# A helical minibinder on the loops of a PDZ domain

Our starting design is a 92-residue minibinder that lays its third and fourth helices across the surface loops of its target, a PDZ domain-containing protein from the Parcubacteria group. Every structure and every change in binding here is computed, not measured.

The target: MKTKGKIVQPYLGVRYMPVTEEIQKANNLPYGYGALVLRGERVTDFAVVPGSPADKAGIVENDIILEINGAKIDEKHQLSDQIAKFNVGDTISLKIWHKGEEKTIQVKLEERK

The starting design: SRYERELVEFMLELNKESGMSPEEIRRTAREVLEINREMLERGGPEYFRLLLAWFRQFYRQRGRPPSAEEYLEIGREFLEYARELEAEEAAQ

In silico complex, binder last:
Amino acid sequence: MKTKGKIVQPYLGVRYMPVTEEIQKANNLPYGYGALVLRGERVTDFAVVPGSPADKAGIVENDIILEINGAKIDEKHQLSDQIAKFNVGDTISLKIWHKGEEKTIQVKLEERK
Amino acid sequence: SRYERELVEFMLELNKESGMSPEEIRRTAREVLEINREMLERGGPEYFRLLLAWFRQFYRQRGRPPSAEEYLEIGREFLEYARELEAEEAAQ
Repeated sequence: MKTKGKIVQPYLGVRYMPVTEEIQKANNLPYGYGALVLRGERVTDFAVVPGSPADKAGIVENDIILEINGAKIDEKHQLSDQIAKFNVGDTISLKIWHKGEEKTIQVKLEERK
Repeated sequence: SRYERELVEFMLELNKESGMSPEEIRRTAREVLEINREMLERGGPEYFRLLLAWFRQFYRQRGRPPSAEEYLEIGREFLEYARELEAEEAAQ
């Protein structure tokens, strides 16, 4: 959603690596698609940004985000591109692999802070 | 300052088993706060709360508290992040 004189972009607040079939096989992941939530190398490259929508929703490192509002996340439909289609304040449904279980969670998108 | 007392208390609890002395904790806290002084004045308690959240997130992901040097590194990176957000808002 755009406001007067300001472009406000929604964000989820995760760092991720796209999952491919190659990555799945190499790492014995349960899926060959999705966004694998992982930290980076710097001390502040958090997998989940503190206070972000993802943090509030209970997403943690090593979760795999599989679908957003029923739409599959893959190499051609990456998480960041899908999030950009929504507005700040929208509630989205994420299907995730979390600690050995598939589950669906609701996340309210916010502007980045 | 109240921020110094609060940060020292936070670090004493977070570093309970890490081996940092109370003296080292106080010195490190003062350095972190000096790095972030100007932004603390502008952002107040909300800025401080987010800074602590970064230290806590480090602990959650690595299973240990930051070292003295890592506290300073996180404090510097947090300042840089906050300045980038300010610059983005000012460009609107």

Binder helix 3 covers the target's Phe46 and Pro50 and hydrogen-bonds to the backbone between them. Helix 4 runs past the target's Val43 and Thr44 toward Arg112 and Lys113. Each candidate is built on, and compared with, the best design so far, which we'll call the reference.

## The binder's tail and the middle of helix 3

We begin with Leu85→Ile and Gln92→Glu. Leu85, in helix 4, rests against target Lys113, and Gln92, in the tail, against target Lys6. The pair is predicted to be neutral, so the reference stands. Both contacts survive, and Ile85 also reaches target Arg112, apparently adding little.

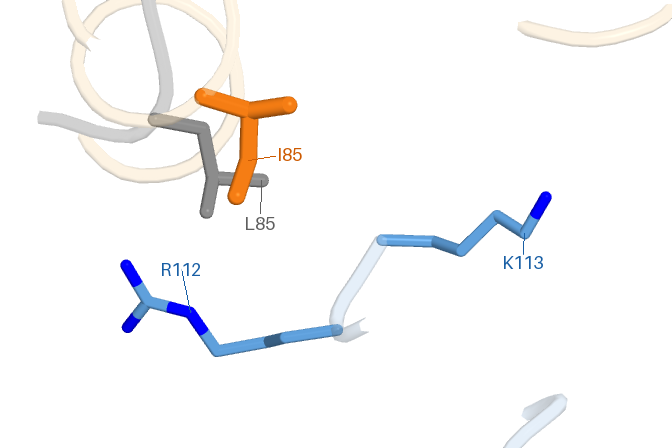
Leu85→Ile beside target Arg112 and Lys113, with the old side chain gray, the new one orange and the target blue. Dashes in these pictures mark polar contacts in a single prediction; the discussion ignores those that don't recur across predictions.

Next come Trp54→Gly and Leu85→Gln. The tryptophan, in helix 3, lies across target Thr44, Phe46 and Pro50, while the leucine meets target Lys113. Computed binding goes down, and the binder cannot be placed reliably. Losing a broad aromatic surface is a plausible cause, though either replacement could contribute.

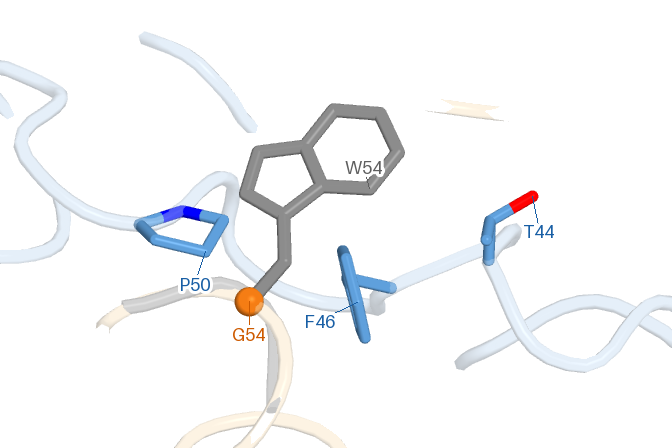
Trp54→Gly overlaid on the earlier pose, with target Thr44, Phe46 and Pro50.

Now take Gln61→Glu with Arg83→Glu. Gln61, in helix 3, touches target Phe46, hydrogen-bonds to the backbone of target Ala47, and uses its own backbone to bond with target Arg39. Arg83, in helix 4, has no lasting contact. This candidate is expected to be a much stronger binder, and both replacements enter the reference.

Binder Glu61 keeps the old contacts, presses against target Ala47 and adds a hydrogen bond to the backbone of target Val48. A carboxylate accepts hydrogen bonds well from backbone NH groups, which may outweigh repulsion from the target's own nearby Glu61.

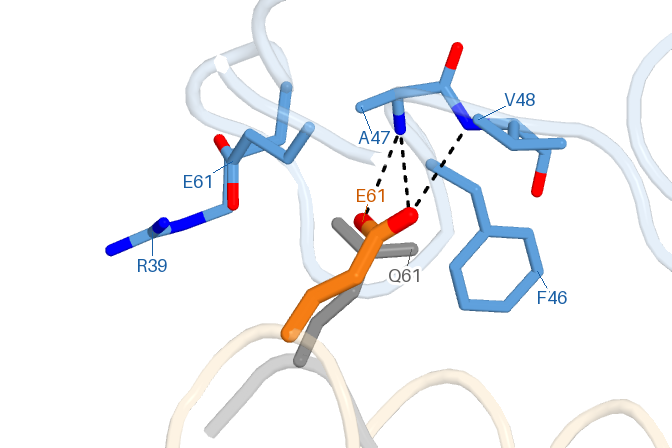
Binder Gln61→Glu among target Arg39, Phe46, Ala47, Val48 and Glu61.

What about Arg60→Tyr with Gln92→Val? Arg60, in helix 3, forms a salt bridge with target Asp55, and Gln92 touches target Lys6. The pair is disfavored by the calculation. Val92 retains its contact, whereas Tyr60 only grazes target Val60. The ring may suit this spot poorly, but the two effects are not separated.

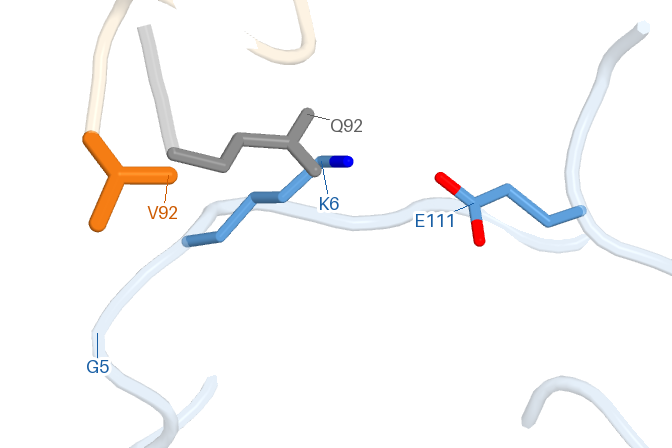
Gln92→Val near target Gly5, Lys6 and Glu111.

## The face of helix 4

Consider Ile74→His and Glu77→Tyr. Ile74 sits on target Val43 and Thr44, while Glu77 touches that threonine and pairs with target Arg42. Computed binding drops sharply, and no dependable bound arrangement emerges. A polar ring at a hydrophobic contact, the loss of a charge pair, or both could be responsible.

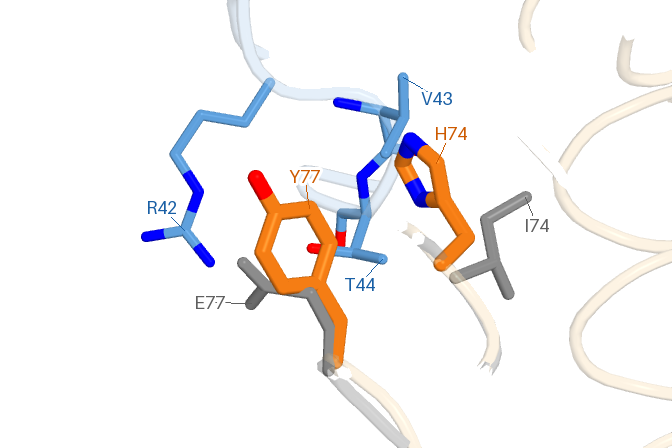
Ile74→His and Glu77→Tyr overlaid on the earlier pose, with target Arg42, Val43 and Thr44.

Along the same helix we have Glu70→Pro and Tyr81→Phe. Glu70 contacts target Val43, and Tyr81 leans on target Lys113 and hydrogen-bonds to its backbone. The combination is predicted to be strongly deleterious, and the binder's placement becomes uncertain. Proline can distort a helix and phenylalanine lacks the bonding hydroxyl, so both are suspects.

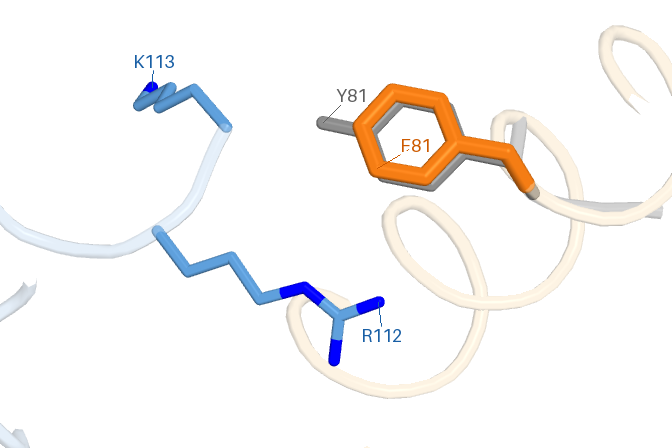
Tyr81→Phe overlaid on the earlier pose, with target Arg112 and Lys113.

## Around the target's Val43 and Phe46

Here Glu61→Gln comes with Glu73→Lys. Binder Glu61 bonds to the target backbone at Ala47 and Val48, and Glu73, in helix 4, rests on target Val43. The candidate is expected to be a much weaker binder and has no well-defined pose. Weakened backbone bonding might explain this, as might a new positive charge near a loop bearing arginines.

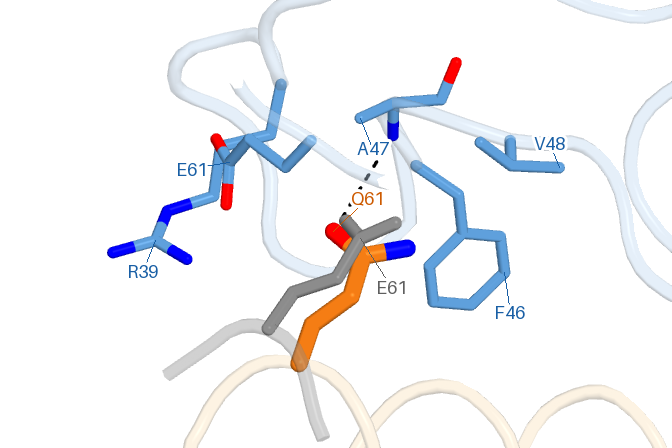
Binder Glu61→Gln with target Arg39, Phe46, Ala47, Val48 and Glu61.

Gln57→Phe and Ile74→Met also span both helices. Gln57 touches target Phe46 and Pro50 and bonds to the backbone of target Val48, while Ile74 covers target Val43 and Thr44. Together they are computed to be highly unfavorable.

Yet contacts grow: Phe57 reaches target Asp55, Met74 reaches target Phe46, and binder Glu77 and Glu80 make new contacts with target Arg42. The hydrogen bond from position 57 disappears, however, and extra packing may be poor compensation for it.

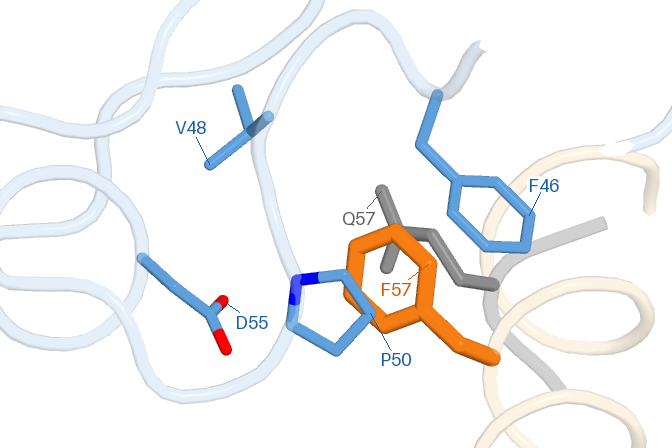
Gln57→Phe against target Phe46, Val48, Pro50 and Asp55.

Now we see Glu61→Gln alone, at the binder position that bonds to target Arg39, Ala47 and Val48. Computed binding falls steeply. Glutamine holds the bond to Ala47 but loses the other two. Since binder Glu83 is still present, the earlier gain evidently depends on the glutamate at 61.

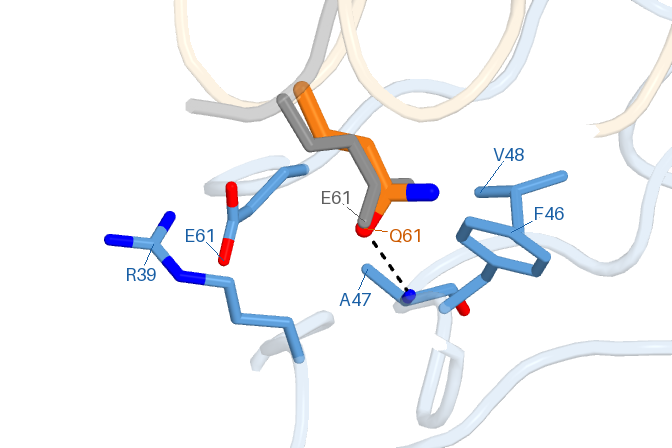
Binder Glu61→Gln beside target Arg39, Phe46, Ala47, Val48 and Glu61.

Next door, Arg60→Lys changes the salt-bridge partner of target Asp55. The calculation neither favors nor disfavors it, and arginine stays. Lys60 merely brushes target Asp55 and Val60. The bridge therefore looks dispensable, and its loss alone probably doesn't explain the tyrosine candidate.

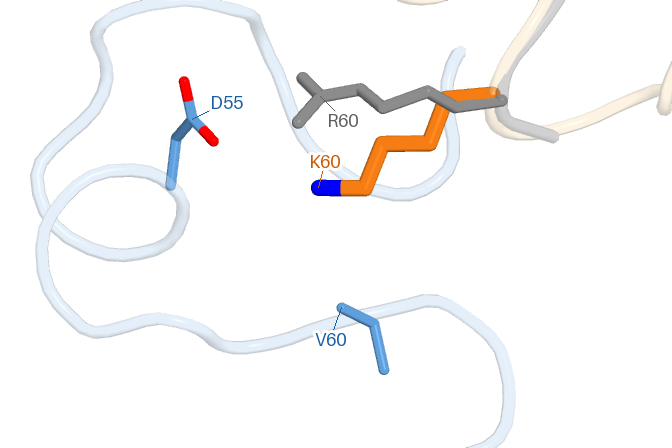
Arg60→Lys near target Asp55 and Val60.

Glu73→Leu alters a side chain lying against target Val43. Computed binding is essentially unchanged, so the reference stands. Leucine makes the same contact, suggesting that it needs no negative charge. Elsewhere, binder Glu88 picks up a salt bridge to target Arg112, without evident benefit.

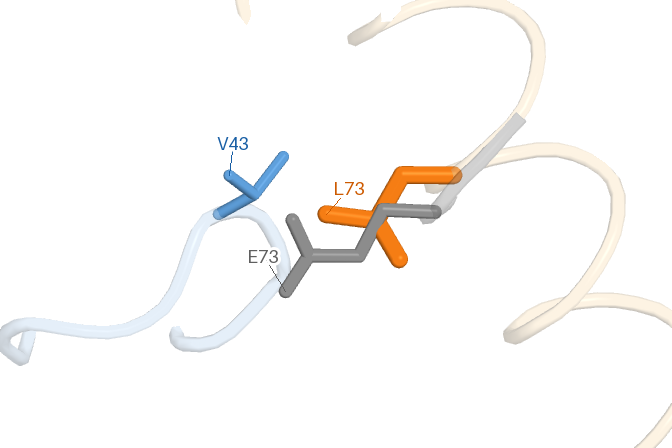
Glu73→Leu next to target Val43.

Trp54→Val returns us to the ring spanning target Thr44, Phe46 and Pro50. This replacement is strongly disfavored by the calculation. Of those three, valine reaches only Phe46. Helix 4 gains contacts with target Arg42 and Thr44, but its Tyr81 loses the hydrogen bond to target Lys113. As with glycine, the residue seems too small for this patch.

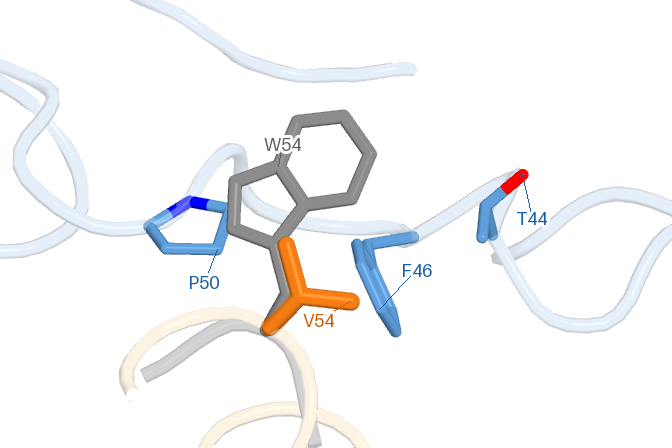
Trp54→Val with target Thr44, Phe46 and Pro50.

Then we have Glu61→Leu with Glu84→Val. The first glutamate bonds to the target backbone at Ala47 and Val48, and the second, in helix 4, has no stable contact. The candidate is expected to be a far weaker binder, with no trustworthy placement. Leucine's side chain cannot accept hydrogen bonds, which is the likelier problem.

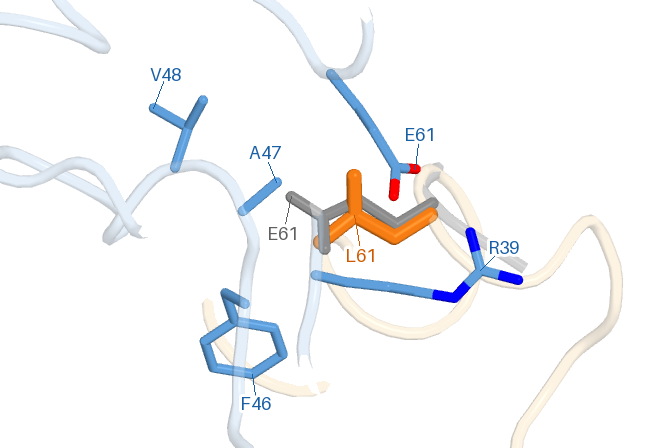
Binder Glu61→Leu overlaid on the earlier pose, with target Arg39, Phe46, Ala47, Val48 and Glu61.

## Helix 2, behind the contact face

Gly43→Lys changes a residue in binder helix 2 that makes no consistent target contact. It is predicted to be beneficial and joins the reference. The lysine finds no steady partner either. Binder Glu88 gains its bridge to target Arg112, but that also happens with the neutral Glu73→Leu, so contacts don't explain the result. Replacing a flexible glycine may steady the helix.

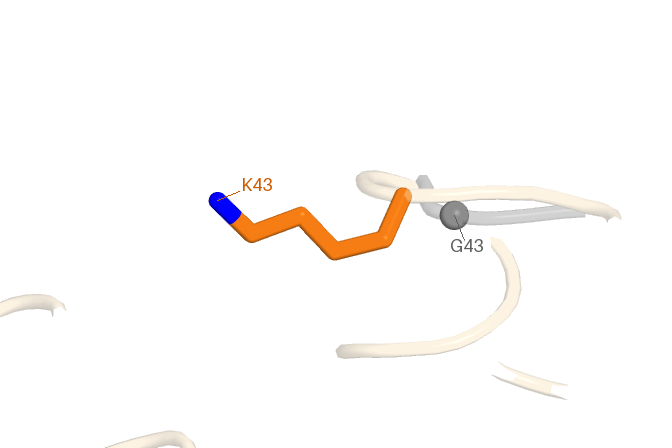
Binder Gly43→Lys, with no target residue close enough to draw.

## The target loop from Arg39 to Thr44

We turn to Arg62→Val and Glu77→Asp. Arg62, in helix 3, lies against the similarly charged target Arg39 and bonds to the backbone of target Arg42. Glu77 touches target Thr44. Computed binding goes up, and both replacements carry forward.

Val62 scarcely reaches target Arg39, which trades its bond to the backbone of binder Glu61 for a salt bridge with that side chain. Asp77 adds a hydrogen bond to target Thr44, while binder Arg60 loses its bridge to target Asp55. Reduced repulsion and the new bonds could all help, so neither replacement earns sole credit.

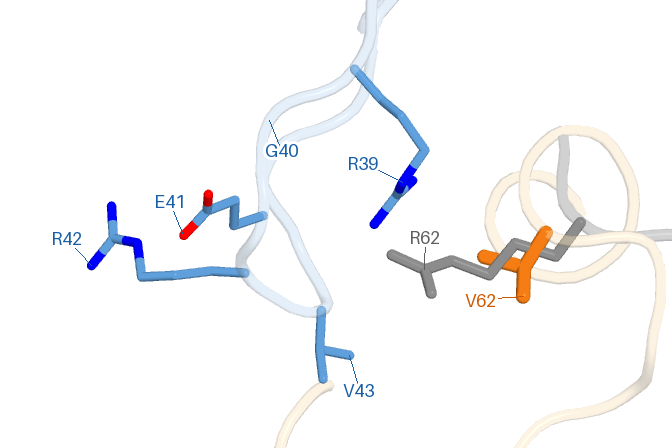
Arg62→Val beside target Arg39, Gly40, Glu41, Arg42 and Val43.

Glu73→Asp and Ile74→Phe change neighbors on helix 4. Both old residues contact target Val43, and Ile74 also meets target Thr44. The pair is computed to be very unfavorable. The shorter Asp73 nearly loses its contact, while Phe74 keeps its partners and extends to target Phe46. Binder Tyr81 no longer rests on target Arg112, hinting that the bulky ring shifts the helix.

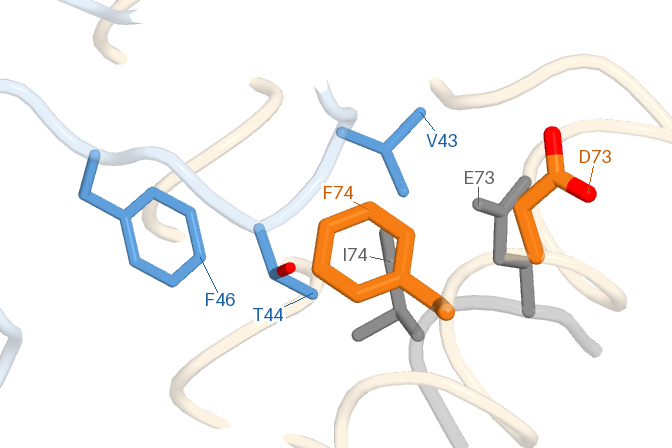
Glu73→Asp and Ile74→Phe with target Val43, Thr44 and Phe46.

## The whole interface

The best design overall carries Gly43→Lys, Gln61→Glu, Arg62→Val, Glu77→Asp and Arg83→Glu. It is expected to be a much stronger binder than the starting design, and its interface is modelled with confidence.

Its sequence: SRYERELVEFMLELNKESGMSPEEIRRTAREVLEINREMLERKGPEYFRLLLAWFRQFYREVGRPPSAEEYLEIGRDFLEYAEELEAEEAAQ

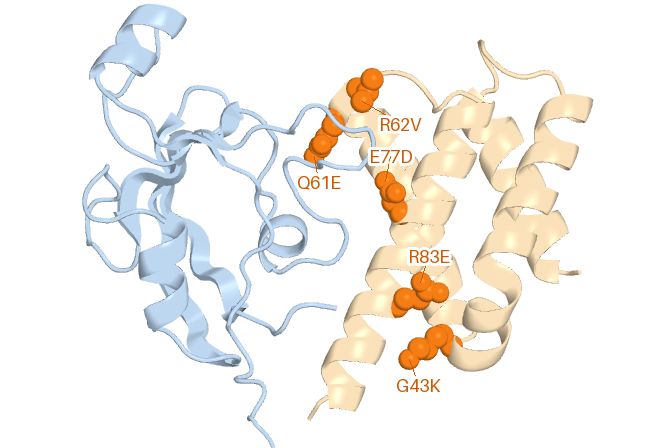
The final complex, with the target pale blue, the binder pale orange and side chains that differ from the start as orange spheres.

So what does this target want? The predictions most clearly favor a glutamate at binder position 61, bonding to the target backbone at Ala47 and Val48, and a broad tryptophan at 54, covering target Thr44, Phe46 and Pro50. Away from the interface, they prefer lysine to glycine at binder position 43.

On the less direct evidence of paired replacements, they favor hydrogen-bonding side chains at binder Gln57, Asp77 and Tyr81, a compact hydrophobic Ile74, and a small uncharged residue at 62 beside target Arg39. Binder positions 60, 73, 85 and 92 tolerate some change. The calculations argue against shrinking the tryptophan, removing the carboxylate at 61, or giving up hydrogen bonds to the target's backbone in exchange for extra packing.